A lone tryptophan, set in a helix near the C terminus, marks the site examined here on a SpoVG family septation protein from Candidatus Pseudoruminococcus. The binder is a nanobody, numbered sequentially along its chain rather than by an antibody scheme. All structures and changes in binding are computed, and none has been confirmed by measurement.

Target sequence: MTITDIVIETEEVQNAKPQRRLAKARIVIDGSLKINDIQILKNNKRMFVEFPCPQGNSSNPYIIPLNRNIRAYIEREIIGKYLSERKWHNDMS

Starting nanobody: QVQLQESGGGLVQAGGSLRLSCAASGSSSSIYIGGWYRQAPGKEREFVAAINSKRKTKYADSVKGRFTISRDNAKNTVYLQMNSLKPEDTAVYYCAVSLSKKYIRYYWGQGTQVTVSS

Computed backbone of the complex, before any changes:
């Protein structure tokens, strides 16, 4: 499975309950499927992603990775892009 | 709503020149960092050039000495002057801009085709 066209859309920081939203992402899987509105979040311990879900209800996402390795791969690629874009922006500033 | 208007692409013979333009509208903010990326069929999008608000520039090694990025702050526009074009420069060129140092958000153009024939 190949992920391409990772686009990061930084959100305005909101004081969300236990989790802080950092950005949204869009990705293309295998050149064939686009997934919009993947959220990038941070808690006190780590960064993670949430797949698009109804009205912010993360317990019932529209798209569910059925394999832990696939979920970890998608998460790593998105977070990696987010961090590299921020580093590039700061370096170019 | 931020909009980017790209222009200046087209078909040109090897050794020729093109000038790409990217004008930002729909926001009161000036371009903070502007840049160009390109994508050839079957390849990953690659960095070409960028310019910051103090006119500091960066270039990919493959275009250094041939391409020049510049900006016109009054027109809120970034330019890419492409000289000594080669067939391997053939790609869709995308403008990317940030409007803020602090709020890191990049806006992307729709892409403009550049085709360099031998």
């Amino acid at each position: 499975m190949t992920i391409t066209d990772i686009v990061i859309e930084t959100e305005e920081v909101q004081n969300a309950k236990p989790q802080r939203r950092l950005a949204k992402a869009r990705i293309v899987i295998d050149g064939s499927l686009k997934i919009n509105d993947i959220q990038i979040l941070k808690n006190n311990k780590r960064m993670f992603v949430e797949f698009p879900c109804p009205q912010g209800n993360s317990s019932n996402p529209y798209i569910i990775p059925l394999n832990r390795n696939i979920r970890a791969y998608i998460e790593r690629e998105i977070i990696g892009k987010y961090l590299s874009e921020r580093k590039w922006h700061n370096d170019m500033s | 709503q931020v909009q980017l208007q790209e222009s200046g692409g087209g078909l040109v013979q090897a050794g020729g020149s093109l000038r790409l333009s990217c004008a930002a509208s729909g926001s009161s903010s000036s371009i903070y960092i502007g840049g160009w990326y390109r994508q050839a069929p079957g390849k990953e999008r690659e960095f070409v050039a960028a310019i910051n608000s103090k006119r500091k520039t960066k270039y990919a090694d493959s275009v250094k000495g041939r391409f020049t990025i510049s900006r016109d702050n009054a027109k809120n526009t970034v330019y890419l002057q492409m000289n000594s074009l080669k067939p391997e420069d053939t790609a869709v060129y995308y403008c990317a801009v940030s409007l803020s140092k602090k709020y890191i958000r990049y806006y992307w153009g729709q892409g403009t085709q550049v085709t360099v024939s031998s």

In the starting model, the binder's I33, F47, A50 and Y106 gather around target W88. Neighbouring H89 meets CDR1 and CDR3, while M92 lies against I33 and CDR2. CDR3 also reaches target T10 and E12. Each candidate is built on the reference, the best design so far, and compared with it. Edited positions always belong to the binder.

In simulations of the complex, the S98R and K101R candidate is predicted to bind less favorably than the reference. Both positions are in CDR3, where S98 grazes target H89 and the K101 backbone hydrogen-bonds to it. No reliable pose emerges for the candidate. Arginine may be too bulky at 98, but the two effects cannot be separated.

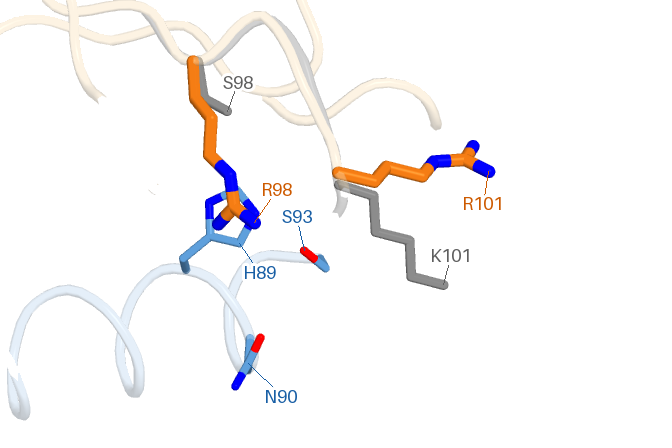
S98R and K101R, laid onto the earlier pose near target H89, N90 and S93, with old side chains gray, new ones orange and target residues blue. Each close-up shows one of several predicted models, with close polar atoms joined by dashes; the text counts only contacts that most of the models share.

The I104Q candidate is assessed next, and its predicted binding is weaker than that of the reference. I104, in CDR3, rests against target R86 and H89 and makes a backbone hydrogen bond to T10. With glutamine the complex cannot be placed confidently, which suggests that a polar amide is a poor substitute for this nonpolar packing.

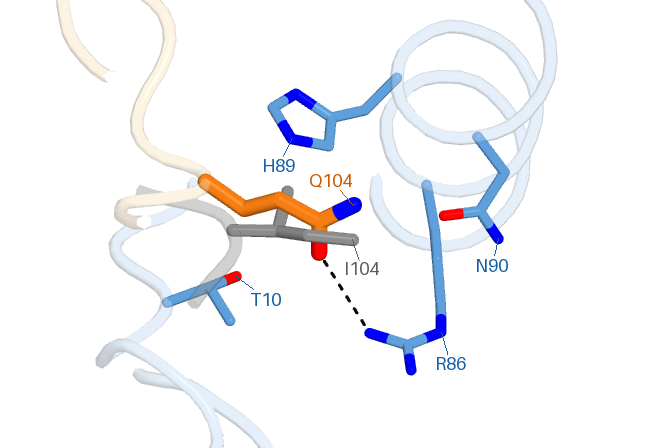
I104Q beside target T10, R86, H89 and N90.

I104L seems not to matter for predicted binding, and the starting design remains the reference. Leucine keeps the contacts with target R86 and H89 and adds Y82 and E85. However, the hydrogen bond to T10 disappears, as does the packing of binder K58 on target M92, so gains and losses may cancel.

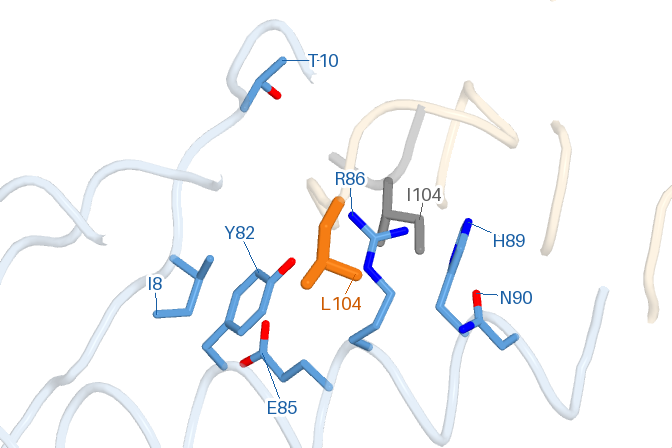
I104L among target T10, Y82, E85, R86 and H89.

Judged against the reference, K58N with Y103I confers diminished binding in the model. K58, in CDR2, lies against target M92, and Y103, in CDR3, against E12. Shortening both side chains could remove support at both places, but the resulting pose is too uncertain to implicate either.

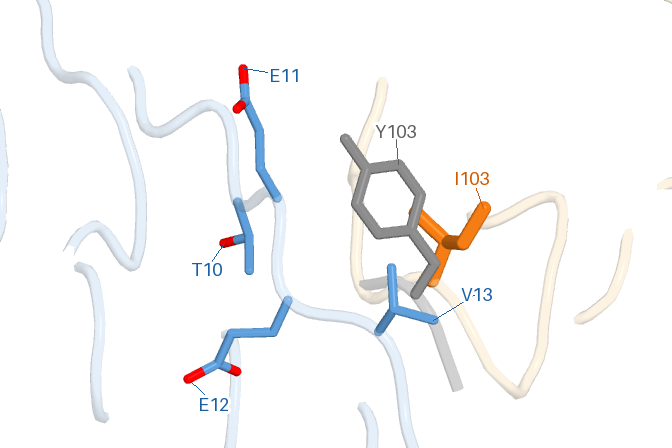
Y103I near target T10, E11, E12 and V13.

The model suggests that I104L with Y106I leaves affinity higher than before, and this candidate becomes the reference. In CDR3, isoleucine at 106 keeps the tyrosine's packing on target E85 and W88 but gives up its contacts with H89, including a hydrogen bond. The pose shifts. L104 now pairs backbone to backbone with strand residue I8 and nestles among I8, T10, Y82, E85, R86 and H89.

Elsewhere, framework Y37 gains a hydrogen bond to target W88 and, along with F47, packs against M92. Binder Y32 and N52 lose their hydrogen bonds to target S93 and M92, respectively. Since I104L alone is neutral, the smaller residue at 106 plausibly allows the new seating, although Y106I is not tested by itself.

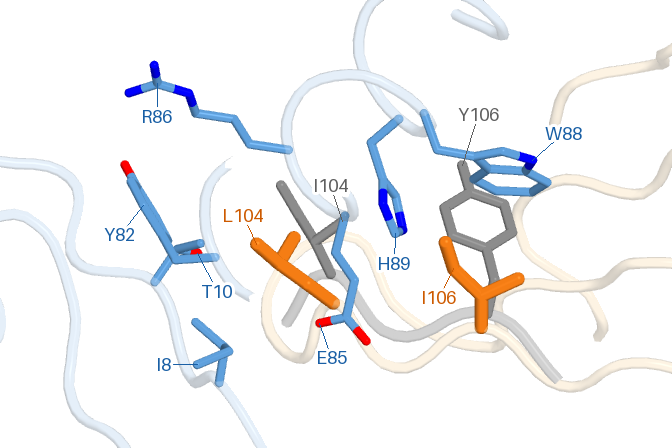
I104L and Y106I with target I8, T10, Y82, E85, R86, W88 and H89, the old binder laid onto the new pose.

With I33F and K58S, the nanobody is predicted to bind far more loosely. I33, in CDR1, fits against target W88, H89 and M92, while K58 now hydrogen-bonds to the backbone of D91 and S93. No dependable pose is found. A phenyl ring may crowd the helix and serine may fall short of it, but either edit could be responsible.

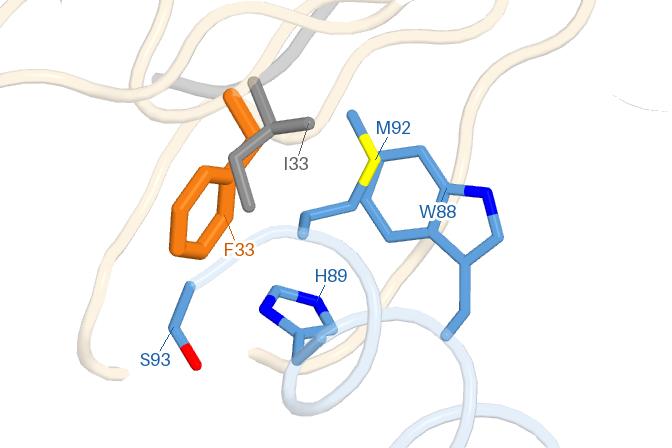
I33F facing target W88, H89, M92 and S93.

In simulations, the A96D candidate is predicted to bind much less favorably than the reference. A96, at the base of CDR3, only brushes target W88, and the candidate has no well-defined pose. Aspartate would put a charge in a probably sheltered spot beside the indole, which could disturb the interface or the nanobody itself.

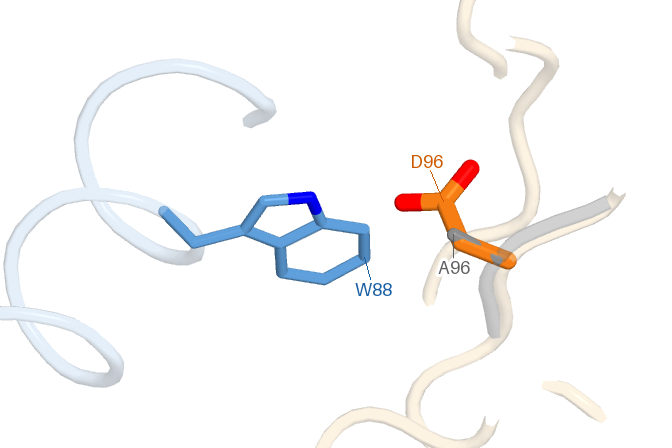
A96D, laid onto the earlier pose beside target W88.

For L104F with I106L, computed binding is far weaker than that of the reference. Both residues keep most of their partners, but F104 loses the backbone pairing and packing with target I8, bonding to T10 instead. The pose shifts, restoring some starting contacts and breaking those of binder Y37 with target W88 and M92. The pair appears to undo the newer seating, although neither edit is isolated.

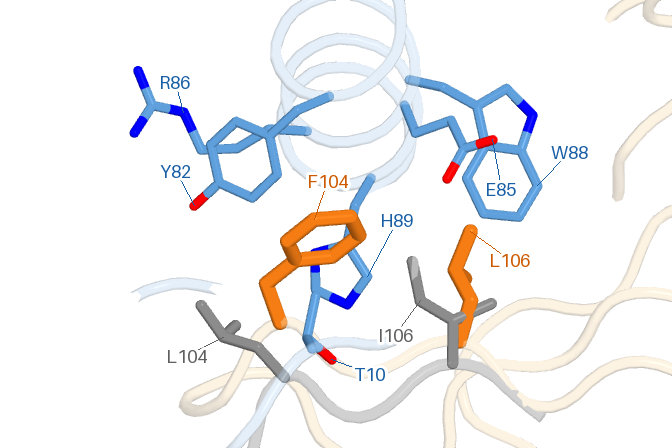
L104F and I106L with target T10, Y82, E85, R86, W88 and H89, the old binder laid onto the new pose.

S100P seems to hurt predicted binding severely. S100, in CDR3, makes only glancing contact with target H89, so lost contacts hardly explain the result, and the candidate cannot be positioned with confidence. Proline restricts the backbone and removes an amide hydrogen, which may distort the loop.

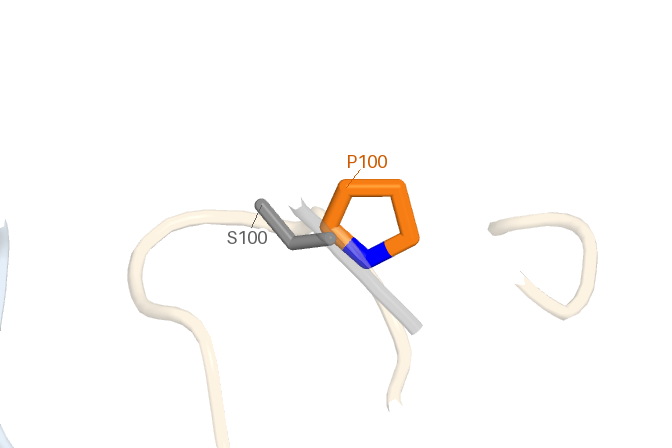
S100P, laid onto the earlier pose, with no target residue close enough to be drawn.

Judged against the reference, Y103I confers improved binding in the model and is carried forward. In this pose Y103 both packs against and hydrogen-bonds to target E9, and isoleucine keeps only the packing. The contacts do not explain the gain, but a β-branched residue may favor an extended backbone beside the target strand. The same edit fared worse earlier, when paired with K58N on a differently seated reference.

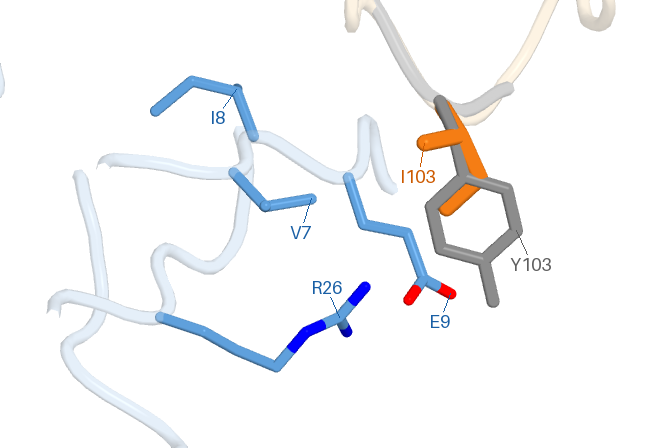
Y103I beside target V7, I8, E9 and R26.

The model suggests that R105F leaves affinity far lower than before. R105, in CDR3, forms a salt bridge with target D5. Phenylalanine cannot replace that charge pair and only skims I6, V7, E85 and H89, so the positive charge appears to be important here.

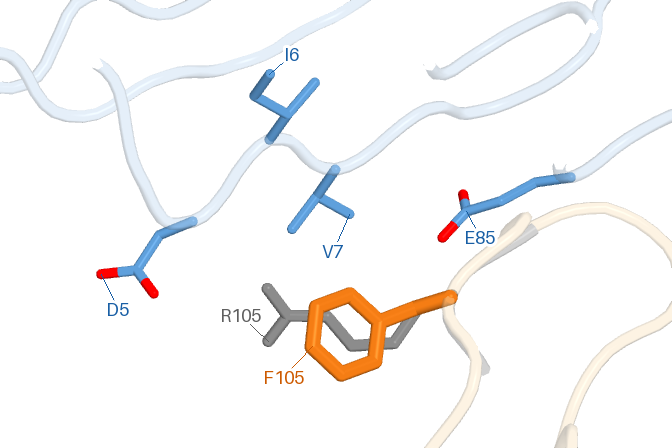
R105F near target D5, I6, V7 and E85.

With K56Y and S100Q, the nanobody is expected to bind more loosely. K56, in CDR2, has a marginal contact with target S93, and tyrosine finds no stable partner. Q100 grazes target H89 much as serine does. These small differences leave the decline unexplained.

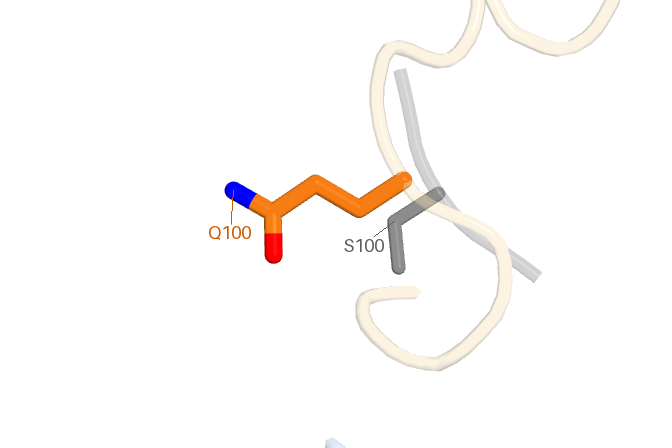
S100Q, with no target residue close enough to be drawn.

In simulations, the I106R candidate is predicted to bind less favorably than the reference. Arginine retains the packing on target E85 and W88 and adds a salt bridge to E85, while binder Y32 loses contact with target H89. The added charge pair apparently does not compensate for fitting a long, flexible side chain beside the tryptophan.

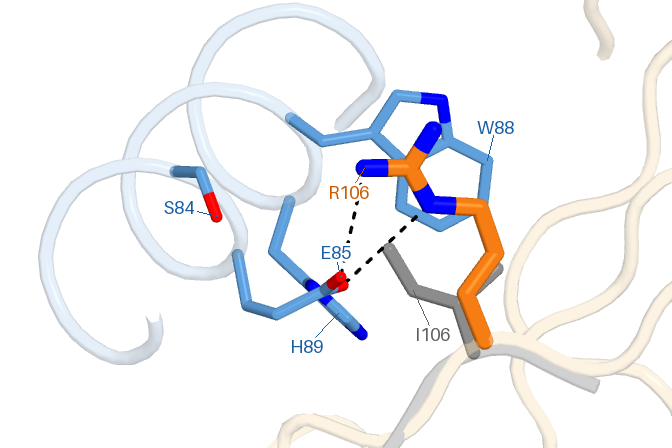
I106R beside target S84, E85, W88 and H89.

When I103P and R105F are assessed together, predicted binding is much weaker than that of the reference. I103 normally rests on target E9 and R105 pairs with D5, but no trustworthy pose remains. R105F alone is already very costly, so any further harm from proline cannot be established.

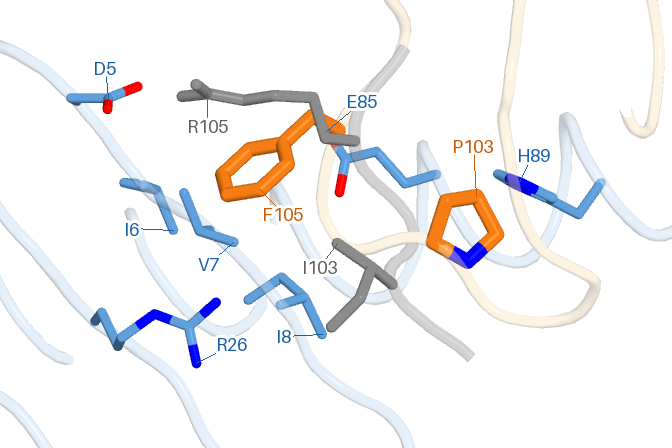
I103P and R105F, laid onto the earlier pose near target D5, V7, I8, R26 and E85.

L104I with I106V seems to hurt computed binding greatly. I104 preserves the backbone pairing with target I8 and gains a backbone hydrogen bond to H89, but no longer reaches Y82. V106 still touches E85 and W88 and adds a backbone hydrogen bond to E85. The extra bonds may count for less than how well the two side chains fill the available space.

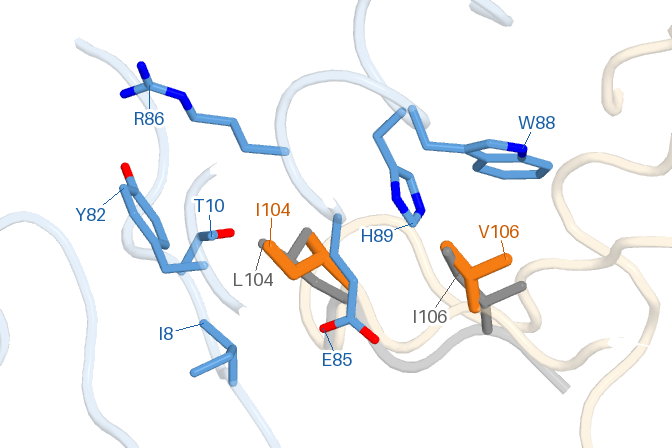
L104I and I106V among target I8, T10, Y82, E85, R86, W88 and H89.

Judged against the reference, I103L confers diminished binding in the model. Leucine packs against target V7 instead of E9. Because the two side chains are isomers, shape is the likely cause, consistent with a preference for β-branching over either leucine or tyrosine.

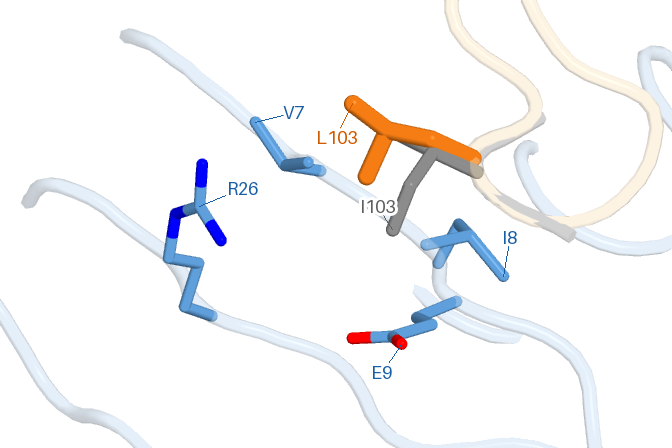
I103L beside target V7, I8, E9 and R26.

The model suggests that S100K with K102H leaves affinity much lower than before. S100 hardly meets the target, but K102, also in CDR3, packs against E9, forms a salt bridge with it and hydrogen-bonds through its backbone to T10. The candidate's pose is unresolved. Shorter, mostly neutral histidine would probably lose the salt bridge, though S100K may also contribute.

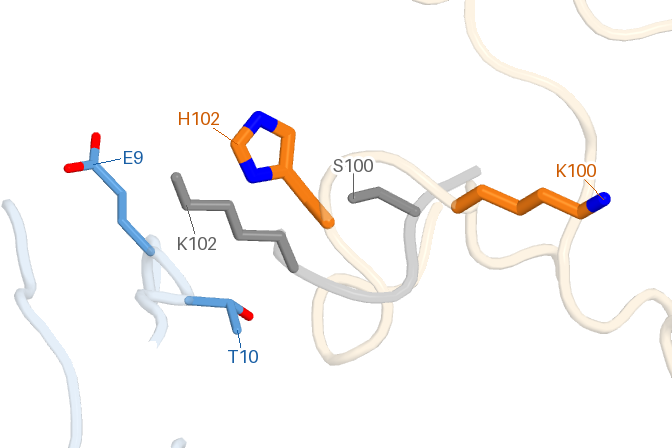
S100K and K102H near target E9 and T10.

With I106V alone, the nanobody is predicted to bind more loosely. Valine keeps contact with target W88 and gains a backbone hydrogen bond to E85, but neither it nor binder L104 now packs against E85. One carbon fewer seems to leave the site underfilled. The decline is smaller than with L104I included, which supports leucine at 104 in this pose.

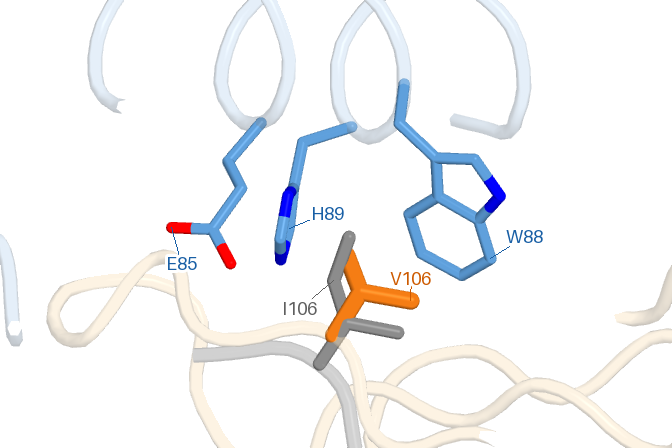
I106V beside target E85, W88 and H89.

In simulations, the I106N candidate is predicted to bind far less favorably than the reference. Asparagine packs against target E85 and W88 and hydrogen-bonds to E85 through both side chain and backbone. Meanwhile, binder Y37 and K58 lose their hydrogen bonds to target W88 and D91, and S98 loses its packing on H89. A polar residue here appears to gain local bonds at the expense of the wider fit.

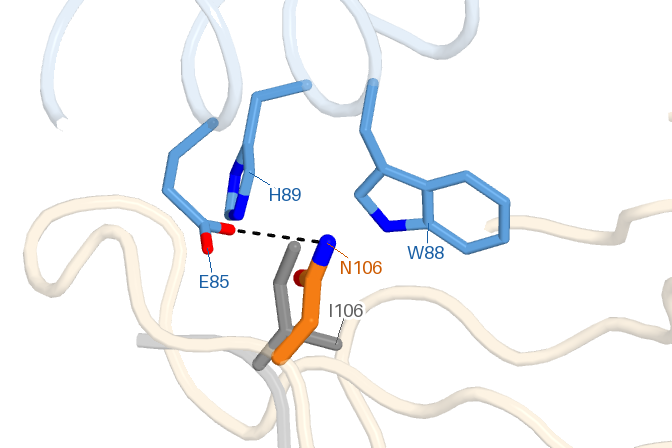
I106N beside target E85, W88 and H89.

The best design overall carries Y103I, I104L and Y106I. It is predicted to bind far better than the starting nanobody, with moderate confidence in the modelled interface.

Final nanobody: QVQLQESGGGLVQAGGSLRLSCAASGSSSSIYIGGWYRQAPGKEREFVAAINSKRKTKYADSVKGRFTISRDNAKNTVYLQMNSLKPEDTAVYYCAVSLSKKILRIYWGQGTQVTVSS

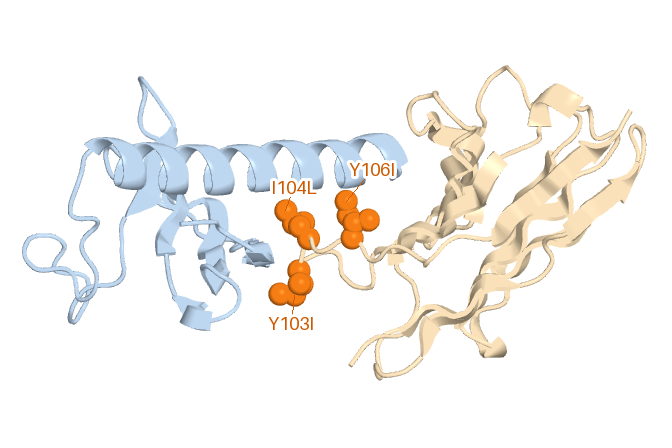
The whole final complex, with the target pale blue, the binder pale orange and the side chains that differ from the start as orange spheres.

The predictions favor a binder whose CDR3 engages the target's strand and helix together. Along the strand, they favor positive side chains at binder 102 and 105, opposite target E9 and D5, with the evidence clearest for R105. Between these, isoleucine is preferred at 103, and leucine at 104 pairs with the I8 backbone while reaching Y82, E85, R86 and H89 on the helix. At 106, a medium-sized nonpolar side chain suits E85 and W88, with isoleucine doing best. Around target W88, H89, D91 and M92, the favored design retains binder Y32, I33, Y37, F47, A50, K58 and S98, although their individual contributions are not isolated.

The same predictions argue against a negative charge at binder 96, proline at 100, loss of the charge at 105, and polar or undersized replacements in the 104 and 106 pair. On this surface, close nonpolar fit and backbone pairing appear to matter more than additional hydrogen bonds or a new salt bridge to target E85.